# Editing a nanobody against an EthD domain-containing protein

The surface this nanobody covers on its target, an EthD domain-containing protein, takes in several strands, the loops around them and a short stretch of helix. Everything described here, structures and outcomes alike, comes from a structure prediction model, and real binding may differ.

Target sequence: MPLKLWISREEEAEIPNFKNHEEARKYFKERYGDAFQLSEPFKVDGEQVYSYMYIVDKEKFNEMQKYMEKHNTRLINAGDPETQGFMESYQSILIFEDGRLSITH

Starting nanobody sequence: QVQLVESGGGLVQAGGSLRLSCAASGFRVGLNNMYWYRQAPGKEREWVAAILYDGSSTEYADSVKGRFTISRDNAKNTVYLQMNSLKPEDTAVYYCYVFRRGHYWGQGTQVTVSA

Backbone model:
């Protein structure tokens, strides 16, 4: 089961500008396939944002999902030893309606 | 680079209130899960409150529910913890926390609640 690396700042700099969310979504889906998954969209300061996860450690990510379901929470408590590696298992990629990106680094 | 700076701690009598601030730089608080933790002398660091990246979701430890409120001001890139009805058991160093590519903690602000 191969581990992947987070998109680096250098790799992000090579990403083209997008006209809208759909164009950006297609770019990431073509490049990362099943590792690129939608989470829930939301609004911040009146702006529509589409939240995606780039899953780099599938096993840890699945463990995290089970933990959140078991505890009925969206919270990962960094002080709980059970959660080691959970937050590292994916990289957050946010795509705005106009195609702007916010990639967690 | 990610930096978190807490302020607003101090000495207060039981039943009193304090408002903690966490000034963030290197990222937008409004697009990240933000957390408050605390550590009392001789105890392990414990989670207190979180405001989730979707802006509308907040969660609290049972020990502080109804007394503490986490909030954020995206324009100031700042997270707050309003602490009301303080008890001596709330005495601790309070830390702001964010996960990005790594775990980032502020240096903490001391809260002391006297009987």
């Amino acid at each position: 089961m191969p581990l992947k690396l987070w998109i680096s700042r250098e790799e992000e700099a090579e990403i083209p500008n997008f006209k809208n969310h759909e164009e950006a979504r297609k770019y990431f889906k073509e490049r990362y396939g099943d590792a690129f998954q939608l989470s829930e969209p939301f609004k911040v300061d009146g702006e529509q944002v589409y939240s995606y996860m780039y899953i780099v450690d599938k096993e840890k990510f699945n463990e995290m999902q089970k933990y959140m379901e078991k505890h009925n929470t969206r919270l990962i408590n960094a002080g709980d030893p059970e959660t080691q590696g959970f937050m590292e298992s994916y990289q957050s990629i946010l795509i705005f309606e106009d195609g702007r990106l916010s990639i967690t680094h | 680079q990610v930096q978190l700076v807490e302020s607003g701690g101090g000495l207060v009598q039981a039943g009193g209130s304090l408002r903690l601030s966490c000034a963030a730089s290197g990222f937008r608080v409004g697009l990240n899960n933000m957390y408050w933790y605390r550590q009392a002398p001789g105890k392990e660091r414990e989670w207190v409150a979180a405001i989730l990246y979707d802006g509308s979701s907040t969660e609290y430890a049972d020990s502080v529910k109804g007394r503490f409120t986490i909030s954020r001001d995206n324009a100031k890139n700042t997270v707050y913890l309003q602490m009301n009805s303080l008890k001596p058991e709330d005495t601790a160093v309070y830390y702001c926390y964010v996960f990005r590519r790594g775990h980032y903690w502020g240096q903490g602000t001391q809260v002391t609640v006297s009987a």

Residues are numbered sequentially along each chain, not by an antibody scheme. The binder meets the target with its three variable loops, CDR1, CDR2 and CDR3, and with parts of its framework. Each candidate is made from the best design so far and compared with it.

## Y53P

What happens when proline replaces the binder's Tyr53 in CDR2? The edit is computed to be favorable and is carried forward. Tyrosine hydrogen-bonds to target Ser39 and rests against Ser51, whereas proline lies against target Phe42. A compact nonpolar ring suits an aromatic face, and proline may also steady the loop.

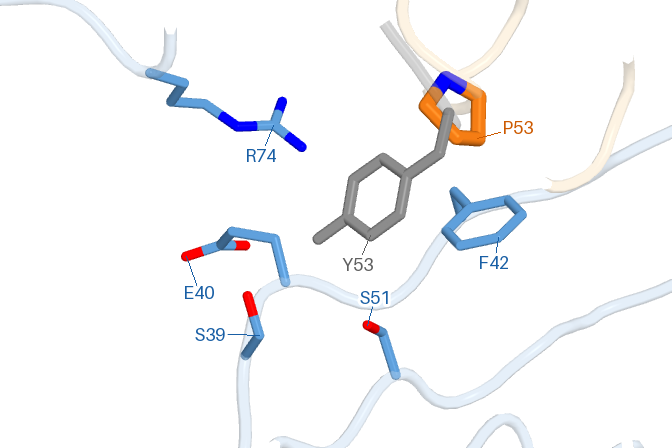
Y53P near target Ser39, Phe42 and Ser51, with the old side chain gray, the new one orange and target residues blue. In every panel, a dashed line is a polar contact in that particular model; some don't hold up in repeat predictions, and the text doesn't count them.

## D54V/G55D

How does the design respond to valine and aspartate at the next CDR2 positions? The pair is computed to be favorable, and both edits stay. Binder Asp54 gives up a salt bridge with target Arg74, and Val54 packs against target Glu40 and Phe42. Binder Gly55 only grazes target Lys43, and Asp55 finds no lasting partner. More nonpolar cover for Phe42 is a plausible reason, but neither edit is tested alone.

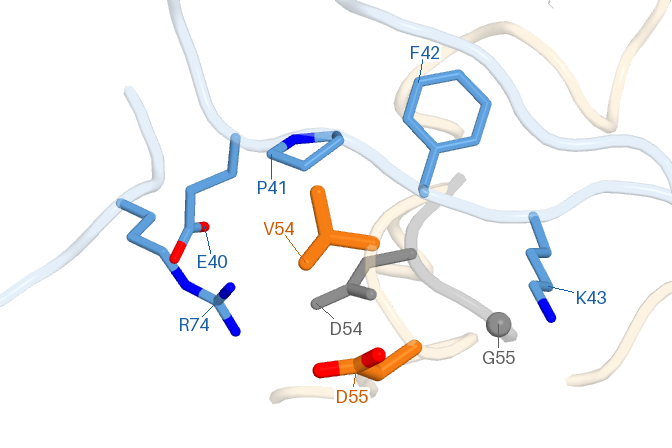
D54V/G55D with target Glu40, Phe42, Lys43 and Arg74.

## N33D

Does an acid in place of the binder's Asn33 in CDR1 matter? It is computed to be neutral and is not kept. Neither side chain has a stable contact with the target. Elsewhere, binder Tyr37 loses its hydrogen bond to target Asn77, with no evident net cost.

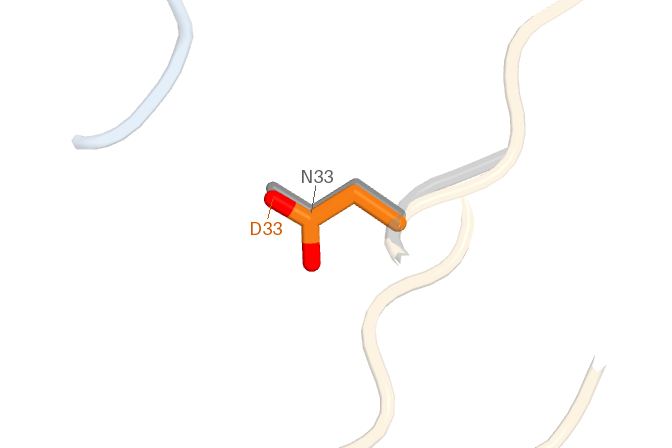
N33D, with no target residue close enough to be drawn.

## R28K/Y97L

What about lysine at 28 in CDR1 together with leucine at 97 in CDR3? This candidate is computed to be unfavorable and is dropped. Binder Arg28 brushes target Val44, Asp45 and Phe96, while lysine holds no contact. Binder Tyr97 lies against target Ala78 and Met87, but leucine only just reaches Ala78. The hydrogen bond from binder His103 to target Glu88 also goes. Lost CDR3 packing is a likely cause, though the two edits cannot be separated.

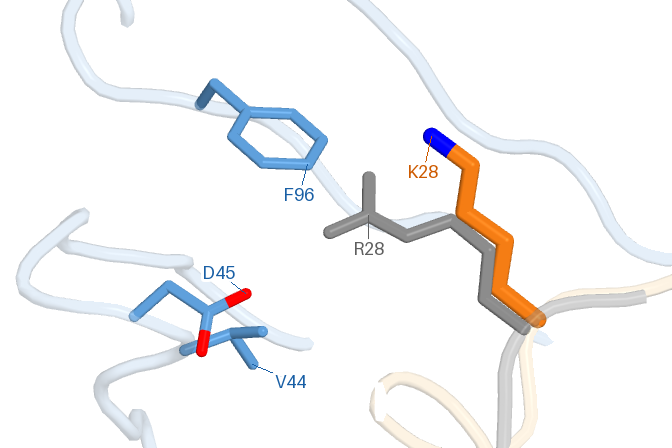
The R28K edit with target Val44, Asp45 and Phe96.

## G30V

What does a valine side chain do at the binder's Gly30 in CDR1? The result is computed to be neutral, so glycine stays. Val30 packs against target Val44, which glycine only skims. However, binder Leu31 loses its own contact with Val44, and framework Asn74 lets go of target Asp45. The gain and the losses seem to cancel.

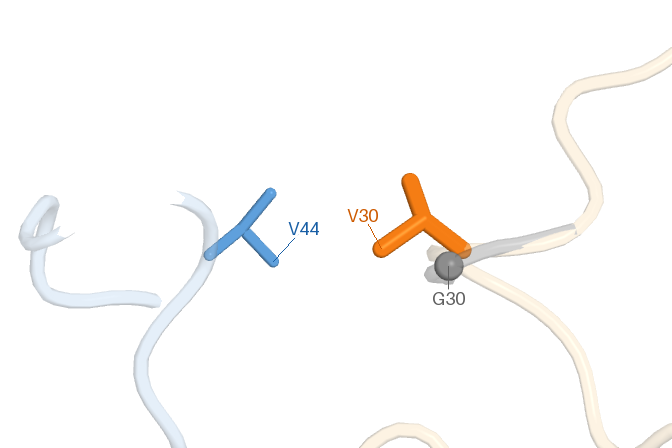
G30V beside target Val44.

## P53G

How does glycine compare with the binder's Pro53? It is computed to be strongly unfavorable, and proline remains. The model cannot place this candidate on the target with confidence, so there are no new contacts to read. Glycine removes the ring that meets target Phe42 and frees the backbone, and either change could matter.

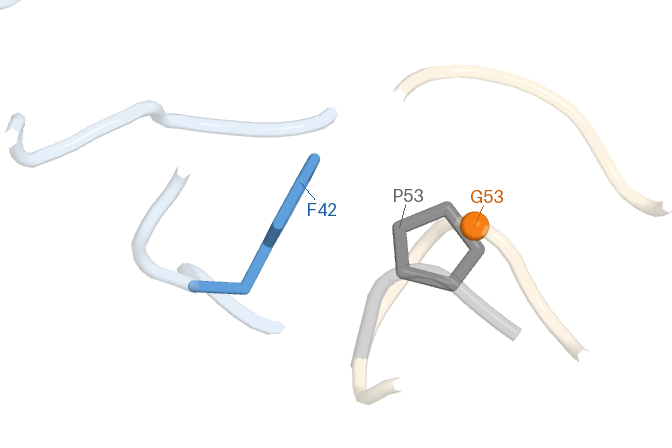
P53G with target Phe42.

## P53E

And glutamate at the same position? This edit, too, is computed to be strongly unfavorable and is discarded. Binder Glu53 still lies against target Phe42 and adds a hydrogen bond to target Ser51. That bond probably cannot repay the cost of placing a charge by a nonpolar surface and losing proline's rigidity.

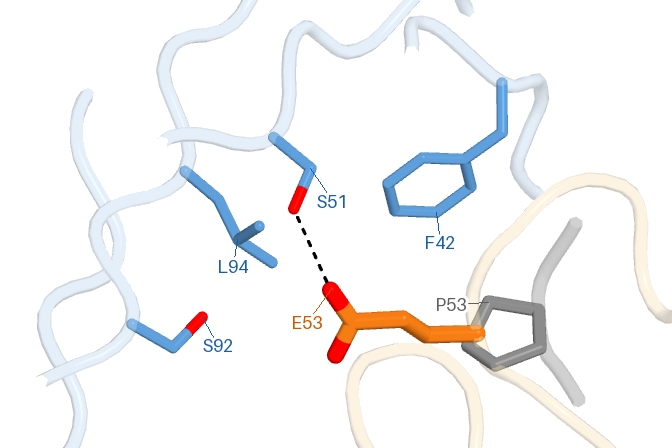
P53E among target Phe42, Ser51, Ser92 and Leu94.

## P53I/Y97V

How do two branched nonpolar residues fare, isoleucine at 53 and valine at 97? Together they are computed to be strongly unfavorable, and neither is kept. Binder Ile53 retains contact with target Phe42, but Val97 no longer holds target Ala78 or Met87. The binder also loses Ala50 against target Leu75, Val54 against target Phe42, and the His103 bond to target Glu88. Both loops are disturbed, and the damage cannot be assigned to one edit.

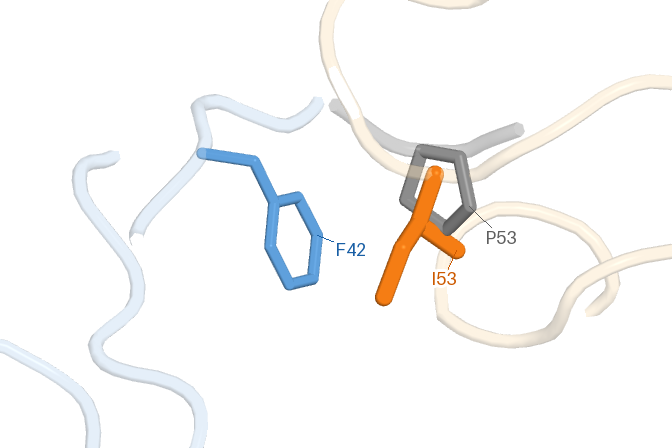
The P53I edit beside target Phe42.

## S57N

What follows from exchanging the binder's Ser57 in CDR2 for asparagine? The exchange is computed to be neutral, and serine stays. Serine hydrogen-bonds to target Arg74, while asparagine makes no persistent contact. The bond seems to be worth little, perhaps because water can satisfy the same groups.

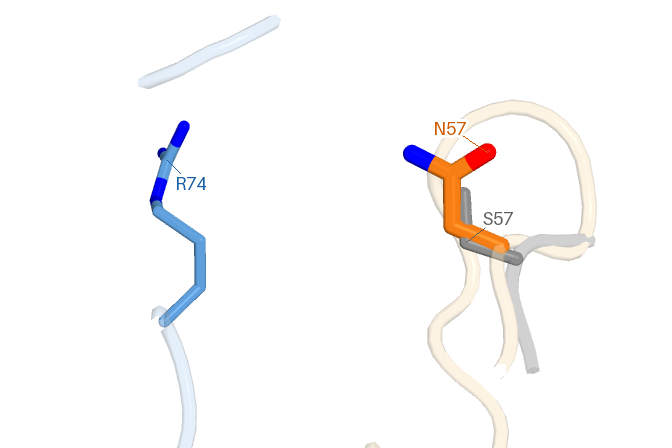
S57N with target Arg74.

## F99M

How does methionine perform in place of the binder's Phe99 in CDR3? It is computed to be unfavorable and is set aside. Phenylalanine packs against target Met87 and Glu88. Methionine keeps Met87 and reaches target Ile76, but leaves Glu88, which also loses its hydrogen bond from binder His103. A flexible chain seems a poor substitute for a flat ring against this helix.

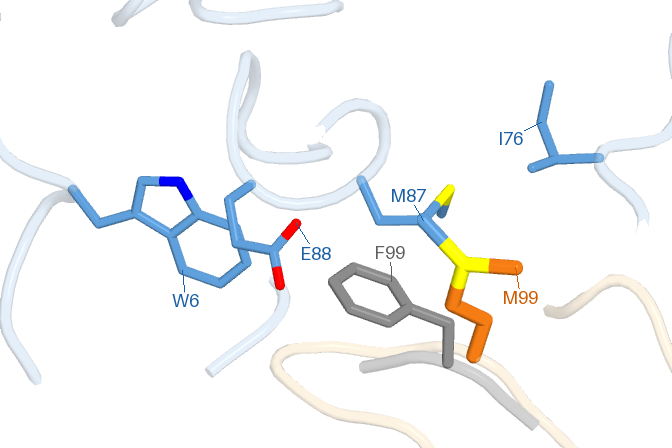
F99M among target Trp6, Ile76, Met87 and Glu88.

## F99L

What if position 99 takes leucine instead? The computed effect is strongly unfavorable, so phenylalanine remains. Binder Leu99 touches target Met87 but not Glu88. Leucine is nonpolar like phenylalanine but shorter, which suggests that this spot depends on reach and shape.

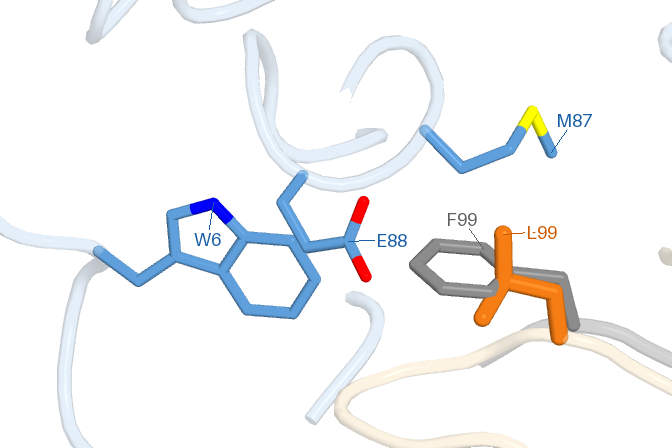
F99L with target Trp6, Met87 and Glu88.

## G102Y

What comes of putting tyrosine at the binder's Gly102 in CDR3? The edit is computed to be favorable, and this candidate becomes the best design so far. Neither residue keeps a contact with the target, so direct contacts do not explain the gain. Replacing a flexible glycine might help CDR3 hold its shape, but that is conjecture.

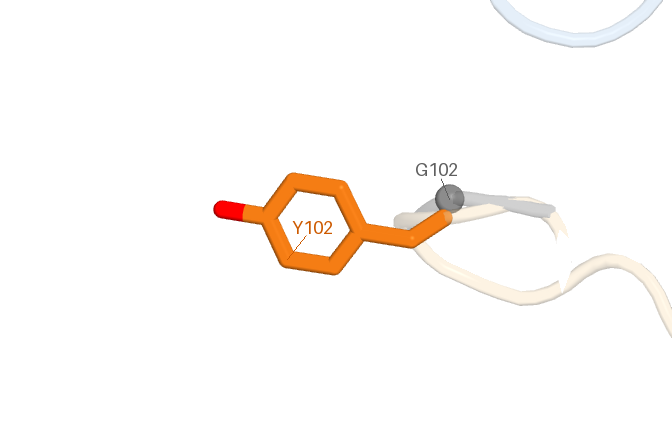
G102Y, with no target residue near enough to be drawn.

## Y97E

How does glutamate behave at the binder's position 97? It is computed to be strongly unfavorable, and Tyr97 stays. Glutamate loses tyrosine's packing against target Ala78 and Met87, and binder Tyr37, His103 and Trp105 settle against Ala78 instead. Meanwhile binder Tyr37 loses its bond to target Asn77, binder Phe99 leaves target Trp6, and binder Arg101 leaves target His105. This edit stands alone, so it suggests that the tyrosine helps seat the surrounding interface.

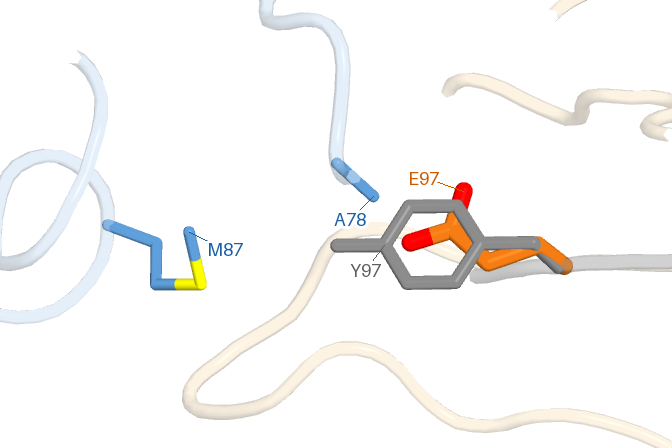
Y97E with target Ala78 and Met87.

## F99L again

What does leucine at 99 do now that the binder carries Tyr102? Once more it is computed to be strongly unfavorable and is dropped. Here Phe99 spans target Trp6, Met87 and Glu88, while leucine keeps only Met87. Binder Tyr97 also loses target Met87, and binder His103 its bond to Glu88. The preference for the ring holds in both backgrounds.

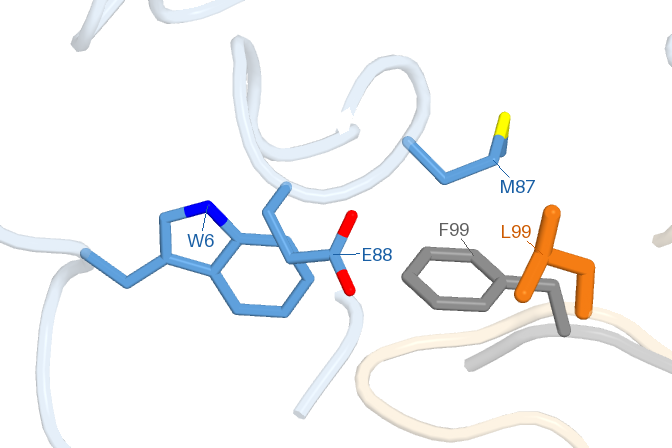
F99L in the Tyr102 background, with target Trp6, Met87 and Glu88.

## L31R

What is the effect of arginine at the binder's Leu31 in CDR1? The edit is computed to be strongly unfavorable and is not kept. Leucine nestles among target Phe42, Val44, Leu94 and Phe96, and with arginine the model finds no reliable binding arrangement. A long, charged side chain probably cannot be buried in so nonpolar a patch.

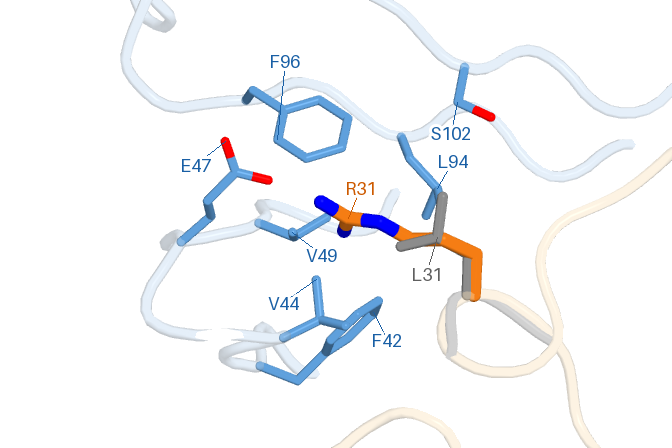
L31R laid onto the earlier design's pose, among target Phe42, Val44, Leu94 and Phe96.

## E59M

Does it matter whether the binder's position 59 in CDR2 is glutamate or methionine? The change is computed to be neutral, and glutamate stays. Both pack against target Leu75, though with methionine binder Ala50 loses its contact there. Glutamate's carbon chain may already supply what this spot needs.

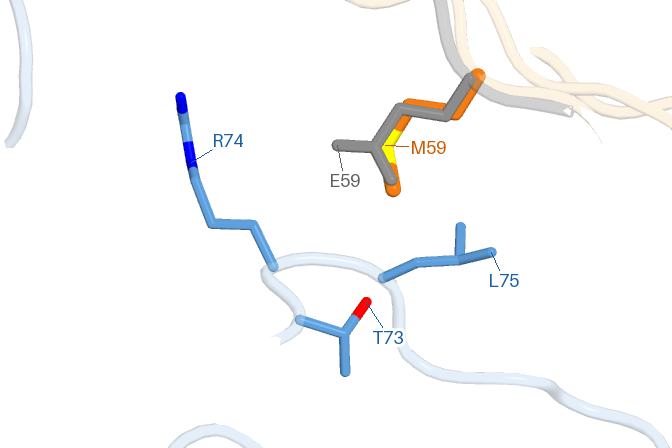
E59M with target Thr73, Arg74 and Leu75.

## L31Y/V54L

How do larger side chains fare at 31 in CDR1 and 54 in CDR2? The combination is computed to be unfavorable and is discarded. Binder Tyr31 keeps target Val44, Leu94 and Phe96 but loses Phe42. Binder Leu54 keeps Phe42 but loses target Glu40. The extra bulk appears to fit less well, though either edit could be responsible.

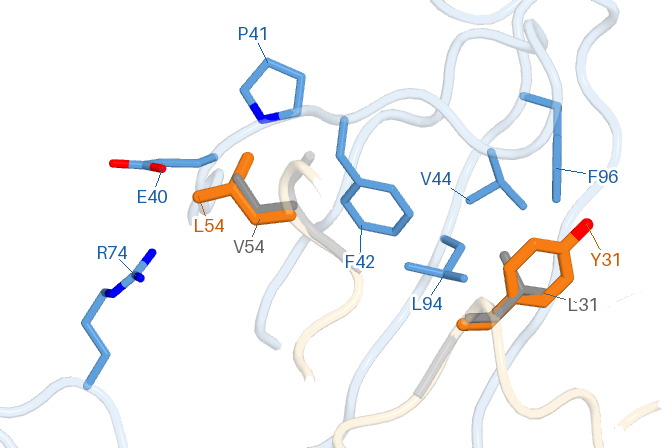
L31Y/V54L with target Glu40, Phe42, Val44, Leu94 and Phe96.

## The resulting design

The best design overall carries Y53P/D54V/G55D/G102Y. It is computed to be much more favorable than the start, and its interface is predicted with confidence.

Final nanobody sequence: QVQLVESGGGLVQAGGSLRLSCAASGFRVGLNNMYWYRQAPGKEREWVAAILPVDSSTEYADSVKGRFTISRDNAKNTVYLQMNSLKPEDTAVYYCYVFRRYHYWGQGTQVTVSA

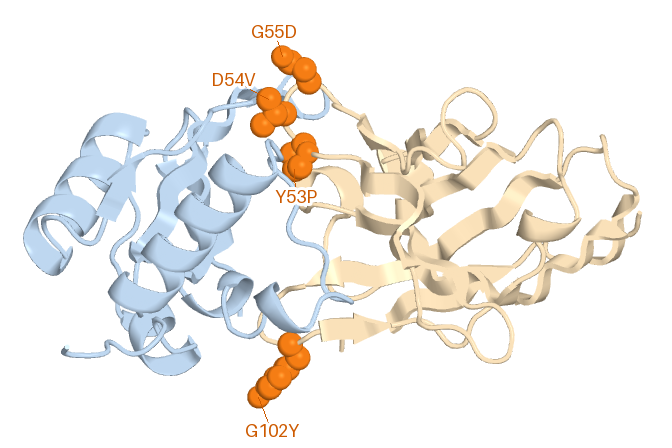
The final complex, with the target pale blue, the binder pale orange and the side chains that differ from the start as orange spheres.

## What this target wants from a binder

On the target's strands, the predictions favor compact nonpolar side chains. Binder Leu31 sits among target Phe42, Val44, Leu94 and Phe96, while binder Pro53 and Val54 also cover Phe42. Avoid arginine at 31 and glycine or glutamate at 53. Enlarging 31 and 54 together is also disfavored.

At the target's helix, the predictions favor aromatic rings: binder Tyr97 against target Ala78 and Met87, and binder Phe99 against target Trp6, Met87 and Glu88. Every candidate that replaces either ring is computed to be unfavorable, and most also lose the bond from binder His103 to target Glu88. Tyrosine is favored over glycine at binder position 102, despite making no lasting contact.

Target Leu75 is surrounded by binder Tyr35, Trp47, Ala50, Leu52 and Glu59, of which only the last is tested. The substitutions tried at binder positions 30, 33, 57 and 59 change little. Overall, the predictions favor preserving well-fitted nonpolar packing over adding or keeping any single polar bond.